The target is a DUF306 domain-containing protein from Alcanivorax.

Target sequence: MSRFRLPLLLSSSALLLAACTGQPSSGVHTMVEESQLRGEAWSVISLNGENITDATLSLNFHQPGQVAGNAGCNNYMATYVQNEGLFTITTGGVTMMACPKPLMELEQKFLNTLGDISQARINADGILVLSGKDGEKIKATR

Starting minibinder sequence: SDEDEEFALAEARPQLRQRIGREVFEEYRPEFEREARRVLEELRRKYGKSARGLMFPVGAQRDTREFLEEFAERVRRRRQ

The two are predicted to dock like this:
């Protein structure tokens, strides 16, 4: 019994386990602390590669597991979960004001993009970077 | 101040900052926060809701937008 397992241990293929493991992401840069998210709300400066300069898109992490803000026209409320490097946002309530069509389209894009997020990090410049499977989706500052 | 007040201020600060820019916003932040606290108290009474609840009524959203626009316009006038 033990002799069939020696090859696996000797291969040290599990050497990577020191870093642990089957996580799709690892290392400090793929996680954020709740305390880093809290405080002043984040203002989005880039959405899907487009600069955002003439609308308010914001992320206010006002309680653990919760985020709210302005989506350009309407207010939104959402929840988030971070587990072992995966960071997911689920939108909940969105208010029902009507605005000009370009702003309504921006709002829909922002809210849809929040649903595509799978990672969060804060870079060396203090910018919040939210990424999906295809790369960076949102950059925000405060 | 309490968690409810900070929720409202955290929602309002980025909206003013977008309107007048970061440097100008920081100059006027103390005045803005005093007025925003006063407006929050008025809106709580008018609508009977906490700061989180005030996100939903159309009237509360309109009143908040009007406050932000009036404040921003006043700042712009002072700086001309």
């Amino acid at each position: 019994m033990s002799r069939f397992r020696l090859p696996l241990l000797l291969s040290s293929s599990a050497l990577l386990l020191a870093a642990c493991t089957g996580q799709p992401s690892s290392g400090v840069h793929t996680m954020v602390e709740e305390s880093q998210l809290r405080g002043e709300a984040w203002s989005v400066i880039s959405l899907n590669g487009e600069n955002i300069t003439d609308a308010t898109l914001s992320l206010n992490f006002h309680q653990p597991g919760q985020v709210a803000g302005n989506a350009g026209c309407n207010n939104y409320m959402a929840t988030y979960v971070q587990n072992e490097g995966l960071f997911t946002i689920t939108t909940g309530g969105v208010t029902m004001m009507a605005c000009p069509k370009p702003l309504m389209e921006l709002e829909q894009k922002f809210l849809n993009t929040l649903g595509d997020i799978s990672q969060a990090r804060i870079n060396a410049d203090g910018i919040l970077v939210l990424s999906g499977k295809d790369g960076e989706k949102i950059k925000a500052t405060r | 101040s309490d968690e409810d007040e900070e929720f409202a201020l955290a929602e309002a600060r980025p909206q003013l900052r977008q309107r007048i820019g970061r440097e100008v916003f920081e100059e006027y932040r103390p005045e803005f926060e005093r007025e925003a606290r006063r407006v929050l108290e008025e809106l709580r009474r008018k609508y009977g809701k906490s700061a989180r609840g005030l996100m939903f009524p159309v009237g509360a959203q309109r009143d908040t937008r009007e406050f932000l626009e009036e404040f921003a316009e006043r700042v712009r006038r002072r700086r001309q």

All structures and binding effects described here were predicted by computation, and none was measured in an experiment.

Trial 1 introduced E11M and R65H into the starting binder, and predicted affinity was much higher. In helix 1, Glu11 had hydrogen-bonded to target Asn60, whereas Met11 lay against target Ala68, Gly69 and Asn75. Small residues leave a strand's surface accessible, which plausibly suited a flexible, nonpolar side chain. In helix 4, His65 gave up only a faint contact with target Met97, and binder Arg13 gained a salt bridge to target Glu40. Neither mutation was tested alone, and both were carried into the current lead.

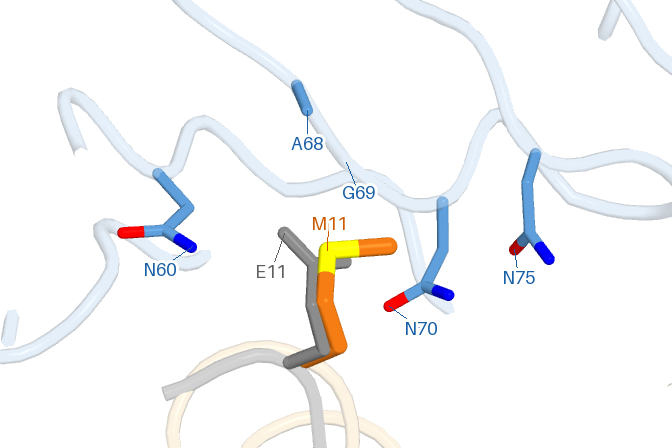
E11M beside target Asn60, Ala68, Gly69 and Asn75, with the old side chain in gray, the new one in orange and target residues in blue. Each close-up shows one of several predicted models, with close polar atoms joined by dashes; the discussion ignores those that don't recur across predictions.

Trial 2, R22A with R29F, was predicted to weaken binding severely. In helix 2 of the current lead, Arg22 hydrogen-bonded to the backbone of target Arg142, and Arg29 formed a salt bridge with target Glu40. The variant could not be placed reliably on the target, perhaps because neither nonpolar replacement could supply those bonds.

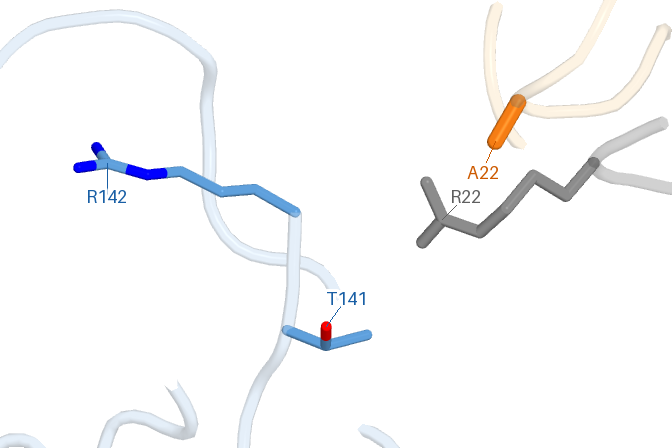
R22A near target Thr141 and Arg142.

Trial 3 combined M11I with F56D and underperformed badly in silico, yielding no dependable complex. Binder Phe56, in helix 3, had rested on target Met77 and Thr95, where a short, charged aspartate would probably be costly to bury. Branched isoleucine may also have fitted the surface at target Ala68 and Gly69 less well than methionine.

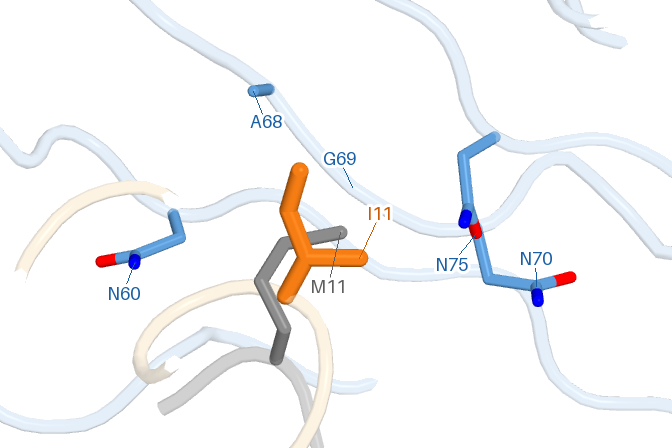
M11I near target Asn60, Ala68, Gly69 and Asn75.

Trial 4 paired M11I with P14R, giving what was expected to be a much weaker binder. Pro14 in helix 1 had sat against target Ser58, and a long arginine may have been hard to accommodate there. However, the binding mode was uncertain, and the loss of binder Met11 could equally have been responsible.

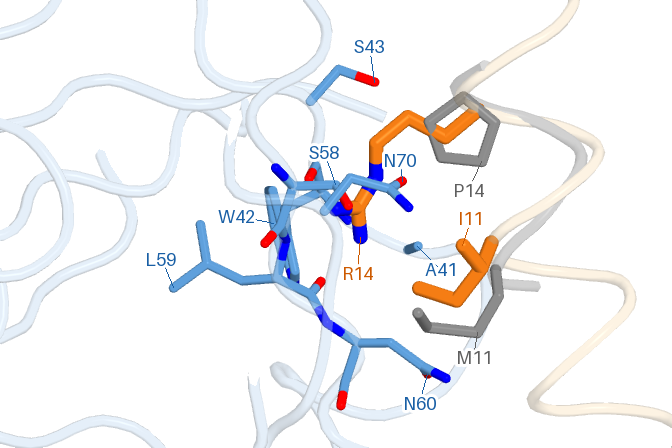
P14R and M11I superimposed on the earlier design's pose, with target Ala41, Ser58, Asn60 and Asn70.

In trial 5, Q18K and F56I lowered predicted affinity sharply. Gln18 in helix 1 had hydrogen-bonded to the backbone of target Thr53 and touched target Ala55. Lysine may have matched that geometry poorly, and isoleucine lacked the flat ring that had covered target Met77 and Thr95. No credible bound structure emerged to distinguish these explanations.

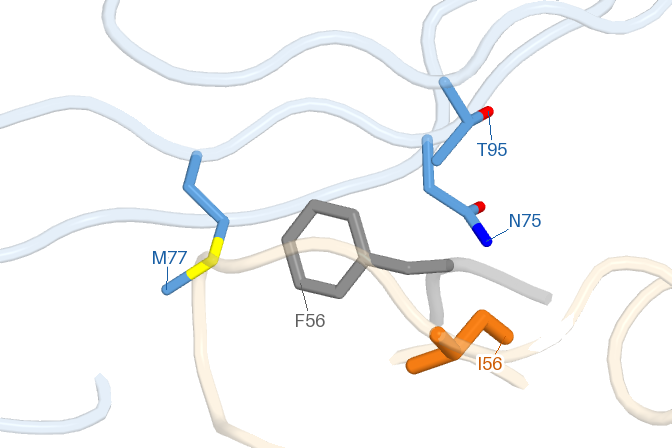
F56I superimposed on the earlier design's pose, with target Asn75, Met77 and Thr95.

The mutations of trial 6, M11Q and R13Y, were expected to hurt greatly. Binder Gln11 hydrogen-bonded to target Asn60, as the original glutamate had, and abandoned the patch occupied by methionine. Binder Tyr13 still touched target Glu40 but could not form a salt bridge. The result was consistent with a preference for methionine at position 11, although the tyrosine may have contributed.

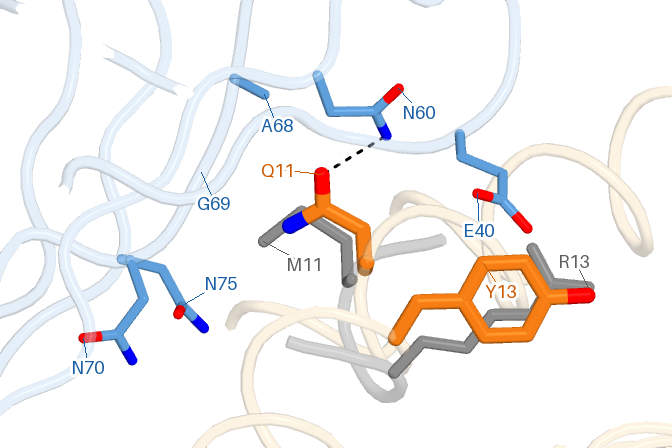
M11Q and R13Y with target Glu40, Asn60, Ala68, Gly69 and Asn75.

Trial 7 made L16A in helix 1 and E69D in helix 4, and it outperformed the current lead in silico. Neither position contacted the target steadily before or after, so direct contacts did not explain the gain. Elsewhere, binder Met11 added a backbone hydrogen bond to target Asn70, and binder Val58 met target Met97. The binder's Arg13 salt bridge disappeared, suggesting that it was dispensable, as did the contact of binder Phe56 with target Thr95. Both mutations were kept.

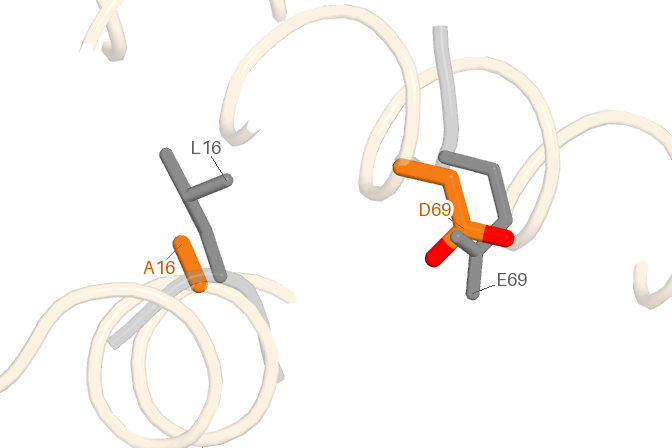
L16A and E69D, with no target residue near enough to draw.

Trial 8, D2E with Q61E, was predicted to weaken binding greatly. Binder position 2 had no stable target contact in either form. In helix 4, Glu61 preserved the glutamine's hydrogen bond to target Thr95 and its packing against Thr95 and Met97. However, binder Arg52 and Met55 lost hydrogen bonds to target His62 and Asn75, respectively, and binder Pro14 left target Ala41, although binder Leu54 reached target Met77. The new negative charge may have unsettled the surrounding interface.

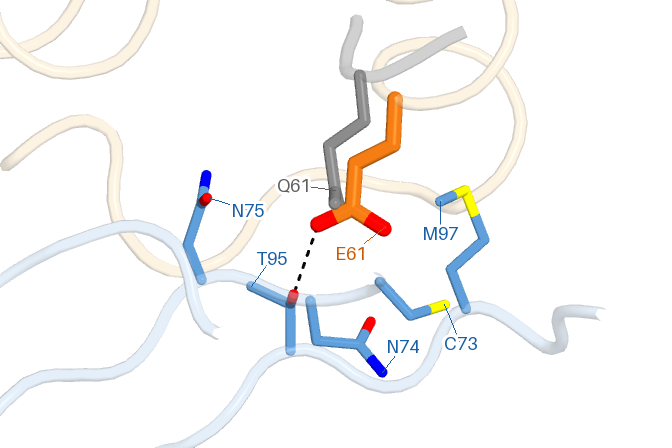
Q61E with target Asn75, Thr95 and Met97.

In trial 9, A36L in helix 2 and G53A in helix 3 raised predicted affinity. Neither site engaged the target before or after, so the benefit was presumably indirect, perhaps through better internal packing or a helix stiffened by replacing glycine. Binder Gln15 gained a hydrogen bond to target Asn70, while binder Phe56 gained contact with target Asn75 and a backbone hydrogen bond to target Thr95. Binder Pro14 and Met55 lost some packing. This variant became the current lead.

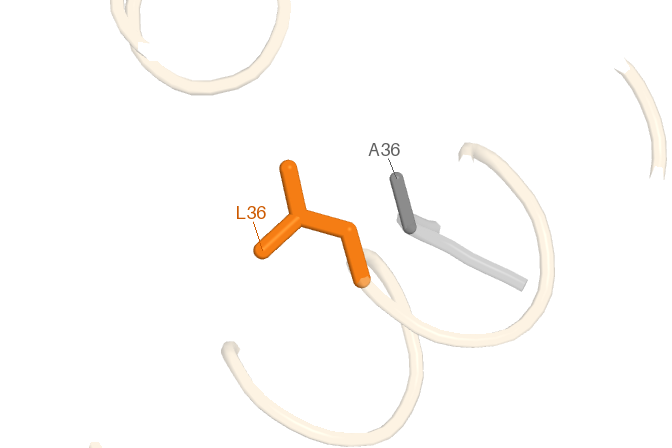
A36L, with no target residue near enough to draw.

Trial 10 tested F7M and R13Y, which together were expected to hurt substantially. In helix 1, the Phe7 ring had spanned target His62 and Ala68, but the narrower Met7 reached only His62. Binder Tyr13 settled against target Glu40, while binder Gln15, Phe56 and Gln61 lost hydrogen bonds to target Asn70, Thr95 and Asn75, respectively. New packing apparently did not compensate.

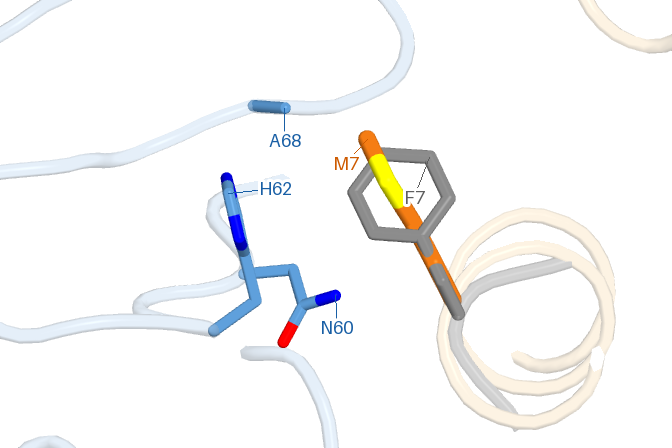
F7M with target Asn60, His62 and Ala68.

With P14V and F56L, trial 11 gave far lower predicted affinity and no well-defined complex. Binder Phe56 had by now covered target Asn75, Tyr76 and Met77, and binder Pro14 still met target Ser58. Both replacements were nonpolar, suggesting that shape mattered at one or both sites.

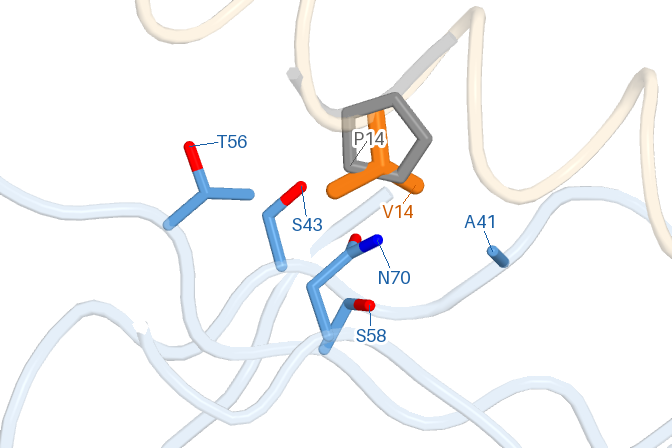
P14V superimposed on the earlier design's pose, with target Ala41, Ser43 and Ser58.

Trial 12 changed the same positions with P14L and F56Y, and it too underperformed by a wide margin in silico. Leucine may have crowded target Ser58, or the tyrosine hydroxyl may have been unwelcome around target Met77. Without a trustworthy bound structure, both ideas remained conjecture.

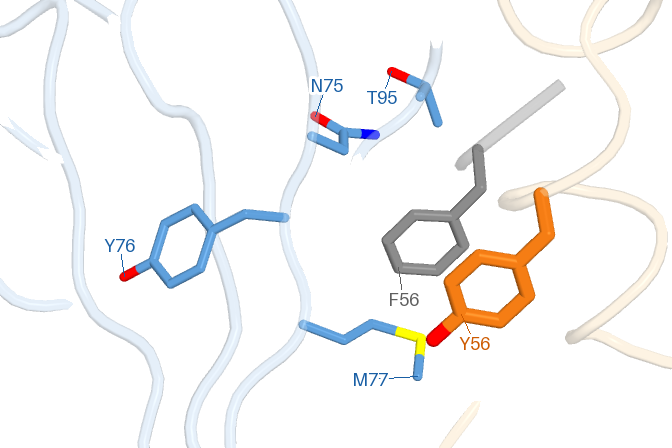
F56Y with target Asn75, Tyr76, Met77 and Thr95.

The variant in trial 13 carried Q18L and Q61M and was expected to be a weaker binder. Its Leu18 lay along target Asp54, Ala55 and Thr56, and its Met61 against target Asn74, Thr95 and Met97. Packing thus survived, but the glutamines' hydrogen bonds to target Thr53, Asn75 and Thr95 did not, which probably contributed to the decline.

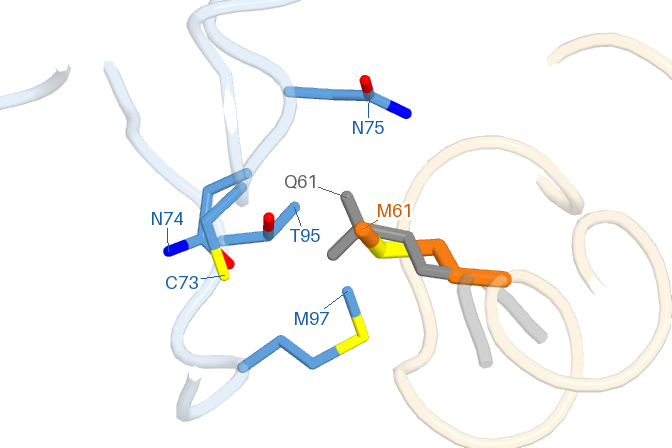
Q61M with target Asn74, Asn75, Thr95 and Met97.

Trial 14 joined Q18L to R62I and was predicted to weaken binding markedly. Binder Leu18 again lacked the bond to the backbone of target Thr53. In helix 4, Arg62 had leaned on target Met97, which the shorter isoleucine only grazed. Binder Gln15, Phe56 and Gln61 also lost hydrogen bonds, suggesting a disturbance beyond the mutated sites.

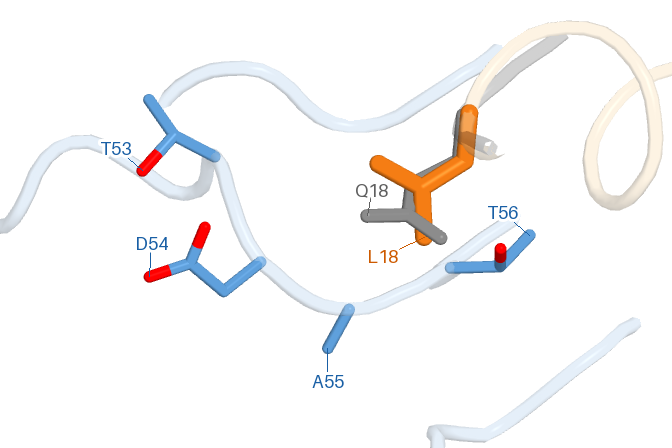
Q18L with target Thr53, Asp54, Ala55 and Thr56.

In trial 15, Q15S and F56H left predicted affinity much lower. Binder Gln15 had contacted target Thr56 and hydrogen-bonded to target Asn70, but serine scarcely reached either. The smaller, more polar His56 lost the phenylalanine's packing across target Asn75, Tyr76 and Met77 and merely brushed target Thr95. Both losses probably mattered.

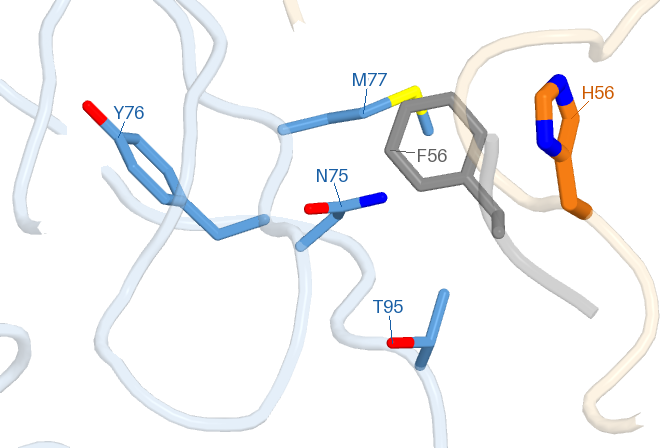
F56H with target Asn75, Tyr76, Met77 and Thr95.

Trial 16, R52F with Q61V, underperformed the current lead in silico. In helix 3, Phe52 exchanged the arginine's marginal contact with target His62 for packing against target Met77. Binder Val61 touched target Thr95 and Met97 but could make no side-chain hydrogen bonds, and binder Gln15 lost its bond to target Asn70. The added nonpolar contact seemed insufficient to offset these losses.

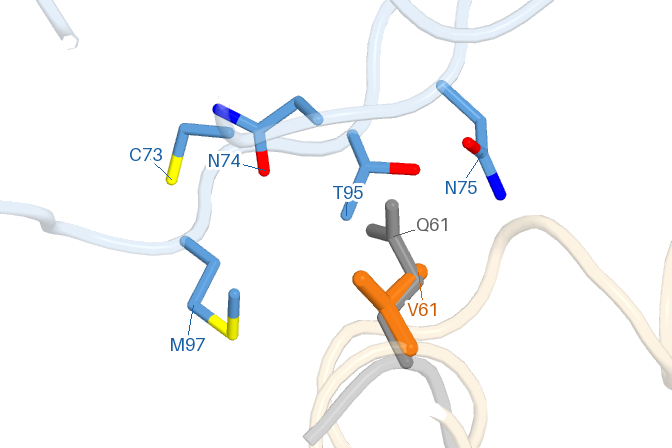
Q61V with target Asn75, Thr95 and Met97.

The best design overall came from trial 9. It carried E11M, L16A, A36L, G53A, R65H and E69D, and its predicted affinity was far higher than that of the starting binder.

Final sequence: SDEDEEFALAMARPQARQRIGREVFEEYRPEFERELRRVLEELRRKYGKSARALMFPVGAQRDTHEFLDEFAERVRRRRQ

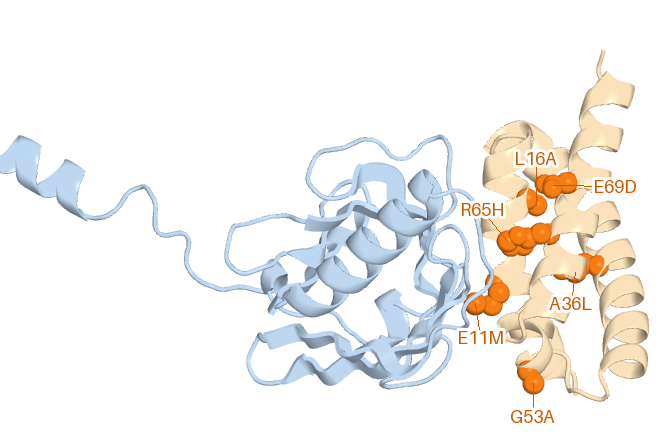
The final complex, with the target in pale blue, the binder in pale orange and side chains that differ from the start as orange spheres.

Because mutations were always paired, preferences at single positions remained inferences. For packing, the predictions favored a binder with flexible Met11 over target Ala68, Gly69 and Asn75, aromatic Phe7 across target His62 and Ala68, compact Pro14 at target Ser58, and the Phe56 ring over target Asn75 to Met77. Around these, they favored hydrogen-bonding glutamines at binder positions 15, 18 and 61, with Arg22 reaching the target backbone and Arg62 resting on target Met97. Binder Arg29 and the unmutated Arg17 complemented the charge of target Glu40.

The predictions disfavored variants that replaced binder Met11, Pro14 or Phe56, even conservatively, put a negative charge at position 61, or traded hydrogen-bonding side chains for nonpolar ones. Once those contacts were in place, they favored preserving them and refining the helices at positions away from the target.